Substitutions in a minibinder against a Chitinibacter DUF4279 protein

The target is a DUF4279 domain-containing protein from Chitinibacter.

Target sequence: MPKLSTNRHEVSLRIWHPSIEPEDITRNLNLRADIQNRPGEIRQNRMGNPIPNSGQGTYWVHEYASSPHELETNLERIMQHLLANKSLISEISQTGGRCELFVGIFLGNYSMGLDFRPELMSIAAELNIHLALDLYSS

Starting binder sequence: MSVTIDITIKTKSGKTIHIRIRQGKNHLRIQIDVEGDGEDVKIRIEPENDDDEIELEVEVEVEDN

Predicted complex (target, then binder):
Amino acid sequence: MPKLSTNRHEVSLRIWHPSIEPEDITRNLNLRADIQNRPGEIRQNRMGNPIPNSGQGTYWVHEYASSPHELETNLERIMQHLLANKSLISEISQTGGRCELFVGIFLGNYSMGLDFRPELMSIAAELNIHLALDLYSS
Amino acid sequence: MSVTIDITIKTKSGKTIHIRIRQGKNHLRIQIDVEGDGEDVKIRIEPENDDDEIELEVEVEVEDN
Repeated sequence: MPKLSTNRHEVSLRIWHPSIEPEDITRNLNLRADIQNRPGEIRQNRMGNPIPNSGQGTYWVHEYASSPHELETNLERIMQHLLANKSLISEISQTGGRCELFVGIFLGNYSMGLDFRPELMSIAAELNIHLALDLYSS
Repeated sequence: MSVTIDITIKTKSGKTIHIRIRQGKNHLRIQIDVEGDGEDVKIRIEPENDDDEIELEVEVEVEDN
């Protein structure tokens, strides 16, 4: 009987850029934008209030579907897809943008171990993709 | 060759957060243990290539509440 982590995770790809059209990101990556803003476009939260600083540039987010796989395996598959689209990803970072894989981790037992293997880390380094891990203990 | 970094943070409420980071060639292991509820941990990893090795900048921040 395999012993699996009780922690739940959510993964999103987040892209900031001074001016790229969000539709160009969607088209080139073939990933739906779950959140997008253009420069000058003020986003509102669920309460209808303006989100501070939301009009300063392009913001683009894709929220990946839940996966039954381990987090590391899921991230490796995502990174392979980003590598297949490396010209866009590299252009974003080289022209003032930022690409980030955001991982929200909901700790069930207040501890976790992560093992980021070379299959993941070499792609992140090549493409200048940042990893952001937010761990919630409650 | 690997590097191990142990970080222990004791909050004003007396809770302990222990983070162990092991970096080997192109490989990163992170163990995180949080004592109790109400603490959020943020880890930011910025990998980059340097002379056929991956260099990592790692930032850790803990938020109470």

All structures and effects here are computed, not measured, with each effect reflecting how a model rates the interface it predicts.

Step 1. Binder I45, in strand 4, pairs its backbone with target L131 and rests against that residue. What does I45->L do? Prediction: The substitution is expected to reduce affinity, and the starting design remains the current lead. The model cannot place this variant reliably. Leucine is as large and oily as isoleucine, so the position may depend on branching close to the backbone, which suits a strand.

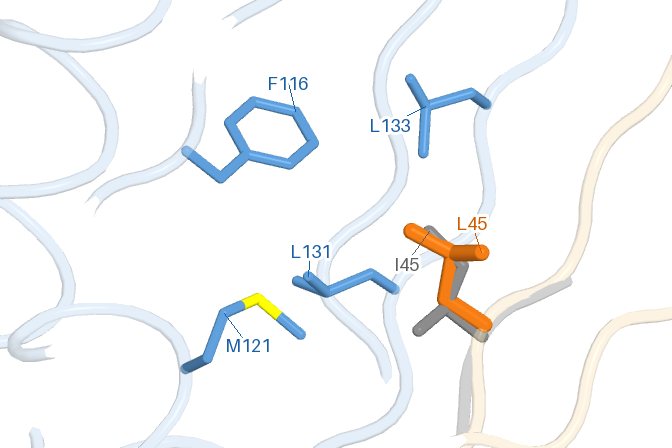
Binder I45->L, with the old side chain in gray, the new one in orange, and target F116, M121, L131 and L133 in blue. In every panel, a dashed line is a polar contact in that particular model; the discussion ignores those that don't recur across predictions.

Step 2. What happens with I43->Y, at a binder strand 4 residue that lies against target L133 and hydrogen bonds to its backbone? Prediction: This is expected to hurt, so I43 stays. No trustworthy arrangement of the complex emerges. A plausible reading is that a large ring with a polar tip fits poorly where a compact hydrocarbon meets the target's leucine.

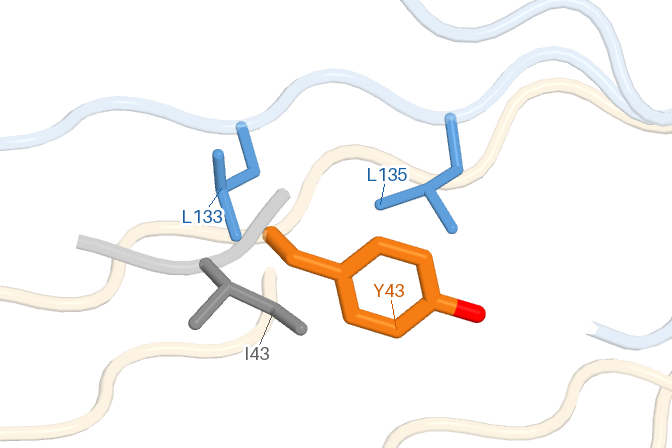
Binder I43->Y, overlaid on the earlier design's pose, with target L133 and L135.

Step 3. Binder E39, in strand 4, hydrogen bonds through its backbone to target S137. How does the charge reversal E39->R fare? Prediction: It is expected to reduce affinity and is dropped. The binder's placement becomes uncertain. Since the original bond uses the backbone, which arginine also offers, the contacts do not explain the loss.

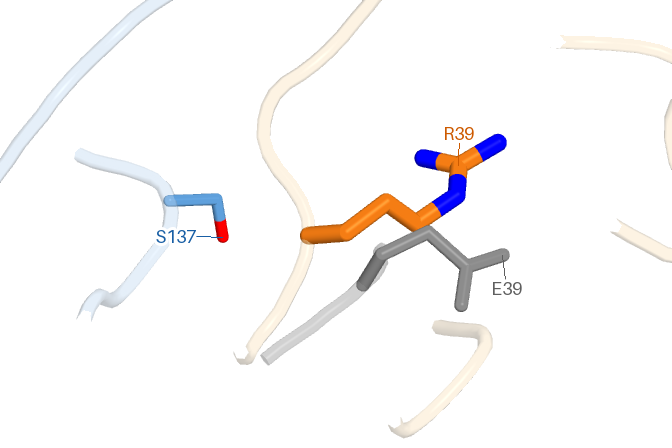
Binder E39->R beside target S137.

Step 4. Does D37->S matter, at a binder loop residue that only grazes target S137 and S138? Prediction: Affinity is expected to stay about the same, and the current lead keeps D37. Serine makes similarly faint contact, with target Y110 and S137. Neither side chain seems to contribute much at this edge of the interface.

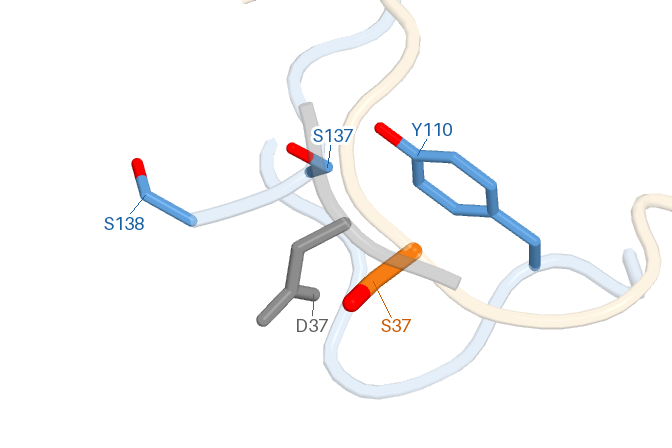
Binder D37->S near target Y110, S137 and S138.

Step 5. Binder E46, in strand 4, leans on target H130. What follows from E46->F? Prediction: The substitution is expected to enhance affinity greatly, and the variant becomes the current lead. Phenylalanine also lies against H130, and its flat ring probably covers the histidine better than a flexible, charged glutamate does. Elsewhere, binder E39 gains backbone pairing with target S137 and binder L56 reaches target M121, while binder I32 stops resting on target M112.

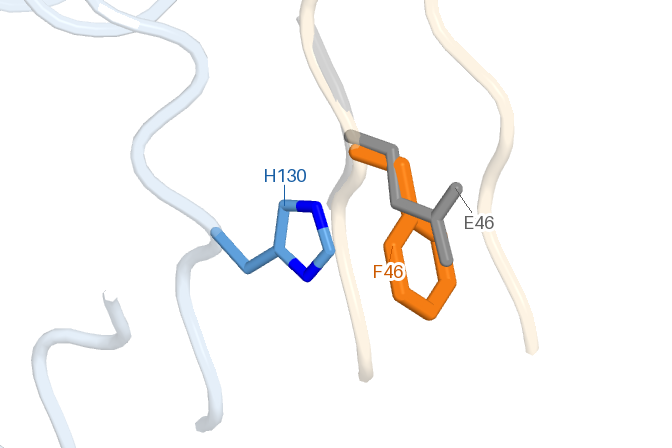
Binder E46->F beside target H130.

Step 6. What comes of E48->I, where the binder's strand 4 just skims target A125 and N128? Prediction: It is expected to hurt, so E48 is retained. Isoleucine only brushes A125, and binder L56 loses contact with target M121. The substitution may trade a well-solvated charge for a hydrophobic group that finds little to cover.

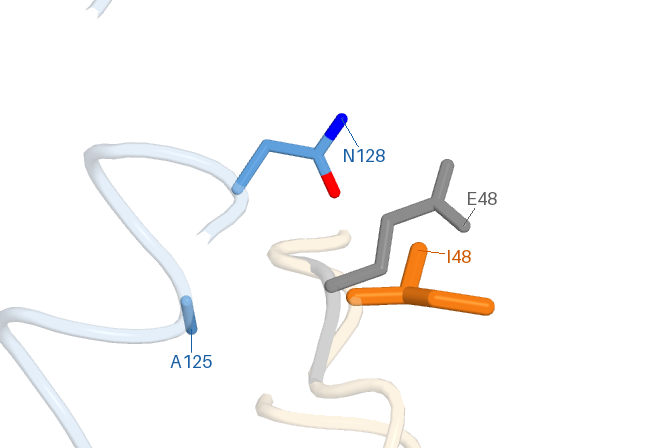
Binder E48->I with target A125 and N128.

Step 7. In strand 3, binder I32 pairs its backbone with target M112 and touches target L135. What is the effect of I32->Q? Prediction: This is expected to reduce affinity sharply and is not carried forward. Glutamine keeps both contacts, but the binder shifts. Binder M1 now meets target A125 and E126, and binder V3 meets target M121, while hydrogen bonds disappear from binder Q31 to target S111 and from binder V34 and D37 to target Y110. A polar amide probably sits badly on this hydrophobic patch.

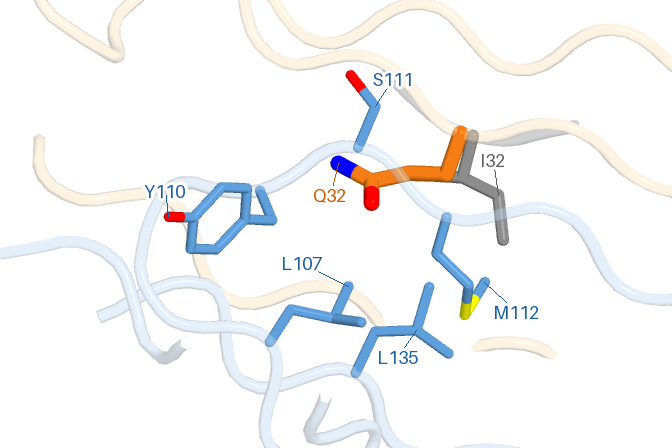
Binder I32->Q among target L107, Y110, S111, M112 and L135.

Step 8. Binder I54 reaches from strand 5 to M121 and A125 on a target helix. How does I54->L compare? Prediction: It is expected to hurt a great deal, and I54 stays. Leucine holds on to M121 but loses A125. Farther away, binder D37 lets go of target Y110, and binder E39 loses its backbone pairing with target S137. Isoleucine's shape may be needed to span both helix residues and seat the rest of the binder.

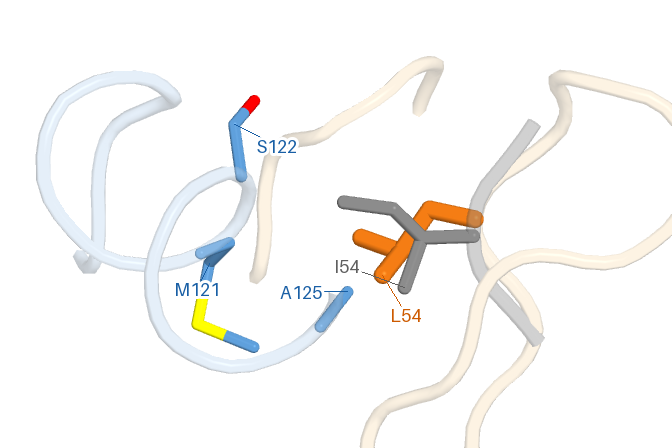
Binder I54->L with target M121, S122 and A125.

Step 9. What does I32->V do to the binder strand 3 residue that contacts target L135 and bonds to the backbone of target M112? Prediction: Valine is expected to enhance affinity, and it joins F46 in the current lead. It keeps those contacts and also nestles against M112, while binder I30 settles onto target M112 and F116. A smaller side chain that is still nonpolar likely lets the strand fit more closely.

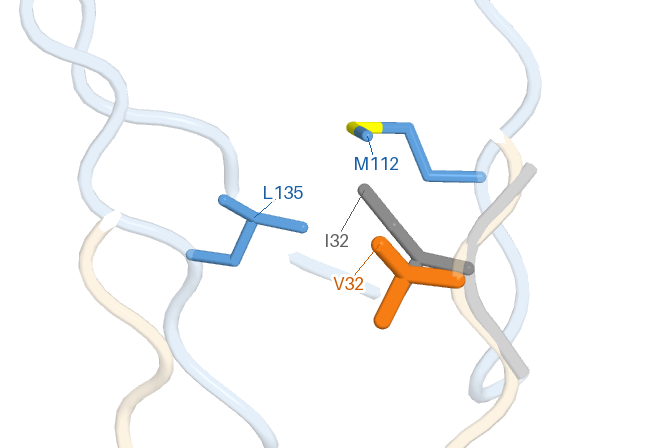
Binder I32->V with target M112 and L135.

Step 10. Binder R44, in strand 4, touches target A132, hydrogen bonds to the backbone of target L133 and forms a salt bridge with target D134. What about R44->V? Prediction: The substitution is expected to reduce affinity, so the current lead keeps arginine. Valine retains only the A132 contact, and binder L56 parts from target M121. Valine's preference for strands apparently cannot make up for the lost polar interactions.

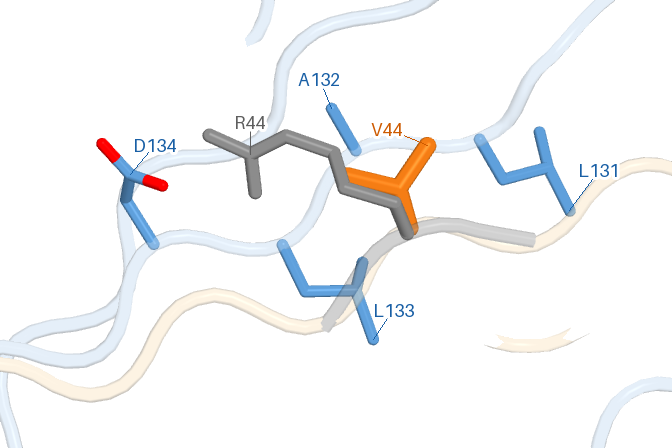
Binder R44->V alongside target L131, A132, L133 and D134.

Step 11. How does R29->Q turn out, given that binder R29, in strand 3, lies against target D115 and forms a salt bridge with it? Prediction: It is expected neither to help nor to hurt, and R29 stays. Glutamine still touches D115 without the charge pairing. This salt bridge seems to add little, perhaps because water competes for both partners.

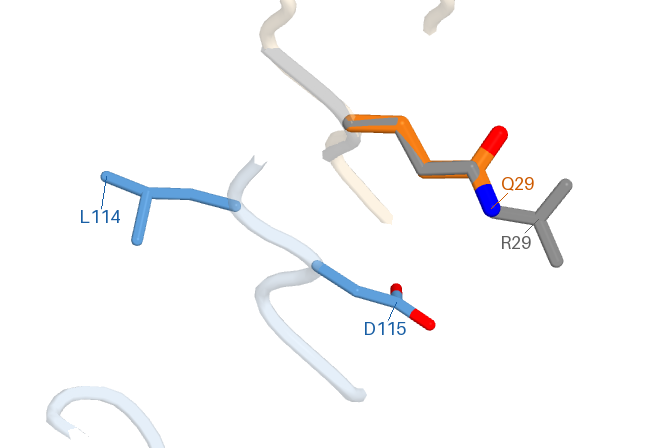
Binder R29->Q with target L114 and D115.

Step 12. Binder D40, in strand 4, sits against target Y136. Does D40->N make a difference? Prediction: Essentially no change in affinity is expected, and D40 is kept. Asparagine preserves the Y136 contact. Target S137 gains a contact with binder V34 and hydrogen bonds from the backbones of binder G36 and G38, while binder I30 slips off target M112. These shifts may offset one another, and the charge appears dispensable.

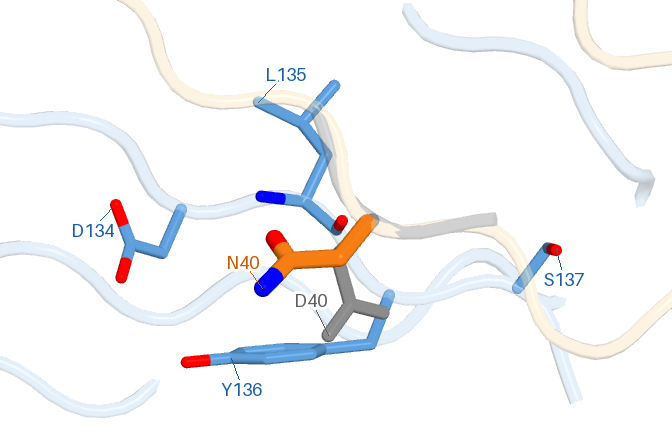
Binder D40->N near target D134, L135, Y136 and S137.

Step 13. Binder P47, in strand 4, tucks against M121, A124 and A125 of the target helix. What results from P47->F? Prediction: This is expected to hurt severely, so proline remains. The model finds no dependable position for the binder. Phenylalanine is probably too bulky for a spot where proline's compact ring lies close to the helix.

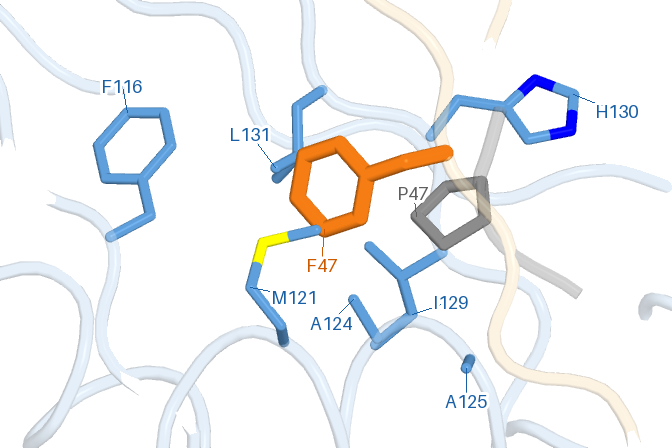
Binder P47->F, overlaid on the earlier design's pose, with target residues including M121, A124 and A125.

Step 14. Binder V32 touches target M112 and L135 and pairs with the M112 backbone. Where does V32->A leave the design? Prediction: Expected affinity is about level with the current lead, which keeps valine. Alanine retains its M112 interactions but loses L135. Binder H27, I30 and V34 gain contacts with target P118, L133 and L107, respectively, while binder I30 leaves M112 and binder Q31 and R44 lose hydrogen bonds to the target backbone. Small nonpolar residues seem to suit this position, with the surroundings adjusting to either one.

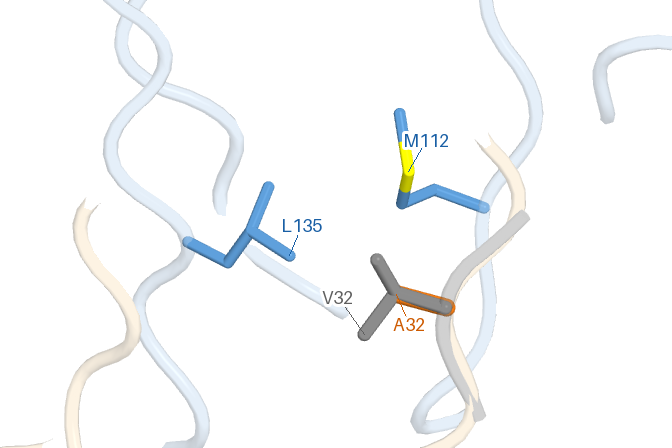
Binder V32->A with target M112 and L135.

Step 15. In the current lead, binder loop residue D37 hydrogen bonds to target Y110 and rests against it and target S138. What does D37->E change? Prediction: Affinity is expected to be much the same, and the substitution is left out. Glutamate keeps the Y110 interactions but not the S138 contact, and binder L56 loses target M121. As with serine earlier, the loop appears tolerant of a different polar residue.

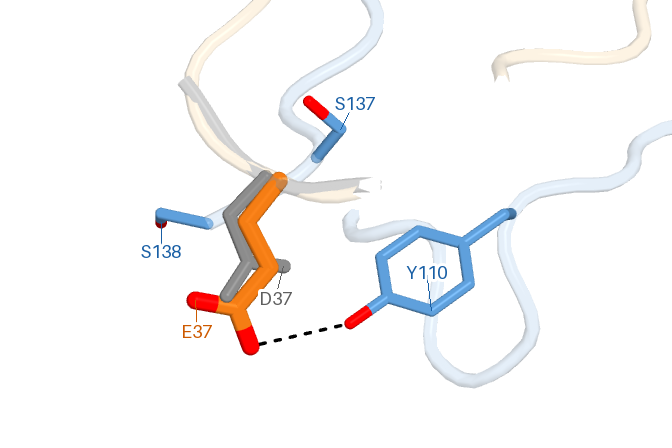
Binder D37->E near target Y110, S137 and S138.

Step 16. Binder Q31, in strand 3, hydrogen bonds to target S111 and to the backbone of target M112. How does Q31->E fare? Prediction: It is expected to reduce affinity, so Q31 stays. Glutamate loses those bonds and makes only glancing contact with target M112 and G113. The likely reason is that an amide can donate hydrogen bonds, whereas a charged carboxylate of similar shape can only accept them.

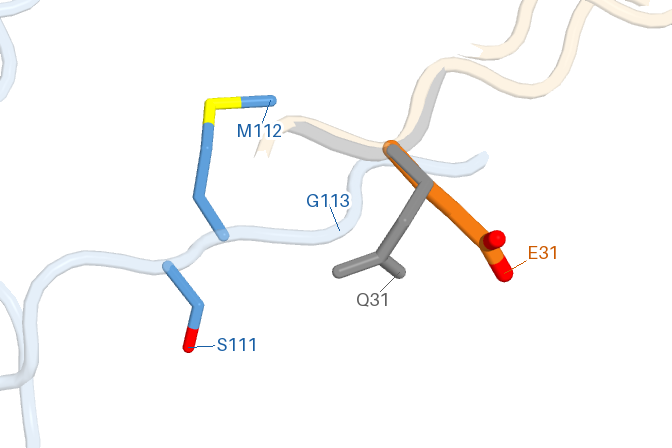
Binder Q31->E alongside target S111, M112 and G113.

Step 17. What is the effect of I30->Q, at a binder strand 3 residue that contacts target M112 and F116 and pairs its backbone with target L114? Prediction: Glutamine is expected to hurt badly and is not adopted. The binder takes up a different pose, in which Q30 touches F116 and pairs with its backbone in place of L114's. This suggests that a hydrophobic side chain here helps keep the strands in register.

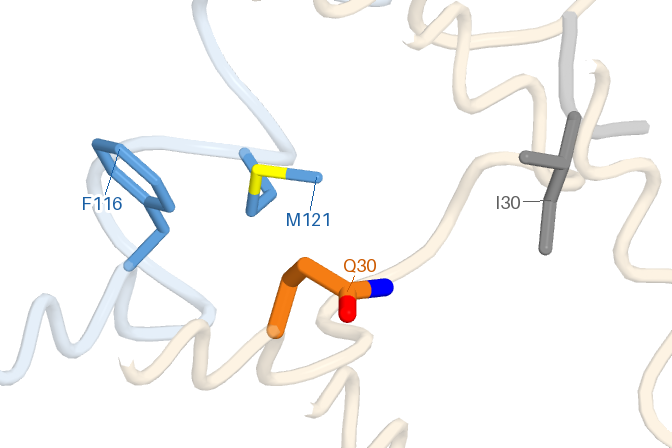
Binder I30->Q, with the old binder overlaid on the new pose, beside target F116 and M121.

Step 18. With binder P47 lying against target M121, A124 and A125, what does P47->Q do? Prediction: The substitution is expected to reduce affinity greatly, and the current lead is unchanged. Glutamine touches only M121. Binder F46 gains target N128, but binder I45 no longer rests on target L131, and binder I54 loses M121 and A125. Together with the phenylalanine result, this suggests that proline's compact shape or constrained backbone helps its neighbours sit against the target.

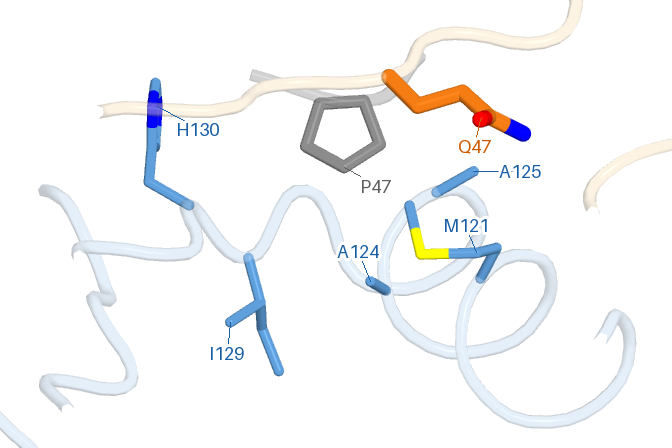
Binder P47->Q among target M121, A124, A125, I129 and H130.

The best design overall carries E46->F and I32->V, which together are expected to enhance affinity greatly over the start.

Final binder sequence: MSVTIDITIKTKSGKTIHIRIRQGKNHLRIQVDVEGDGEDVKIRIFPENDDDEIELEVEVEVEDN

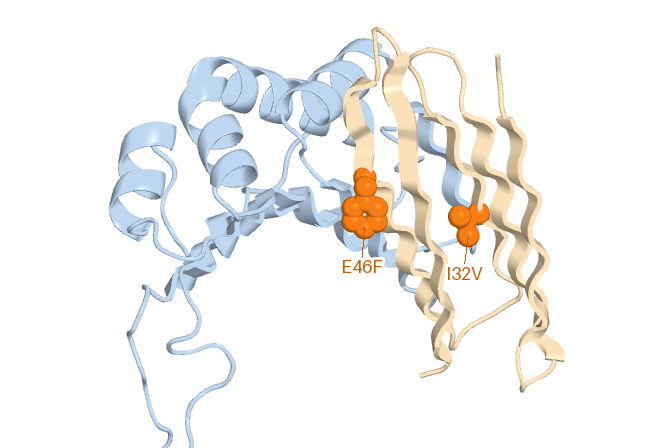
The whole final complex, with the target in pale blue, the binder in pale orange, and the substituted binder side chains V32 and F46 as orange spheres.

What does this target want from a binder? The predictions favor one that pairs backbones with two target strands. Binder L28, I30, V32 and V34 in strand 3 bond to target F116, L114, M112 and Y110, respectively. Binder E39, V41, I43 and I45 in strand 4 do the same with target S137, L135, L133 and L131.

On that framework, they favor closely fitted nonpolar side chains: isoleucine at binder positions 30, 43 and 45, valine or alanine at 32, and phenylalanine at 46 against target H130. Binder P47 and I54 cover the target helix around M121 and A125. The polar side chains that appear most useful are binder Q31, an amide facing target S111 and M112, and binder R44, a long positive residue reaching target L133 and D134. Binder positions 29, 37 and 40 tolerate the polar alternatives tried.

The predictions argue against glutamine at binder positions 30 and 32, a bulky ring at 43, and larger residues in place of P47. They also disfavor glutamate at 31, arginine at 39, valine at 44 and isoleucine at the marginal position 48. Even leucine for isoleucine is expected to hurt at 45, and greatly so at 54, which suggests that a side chain here needs a matching shape as well as hydrophobic character.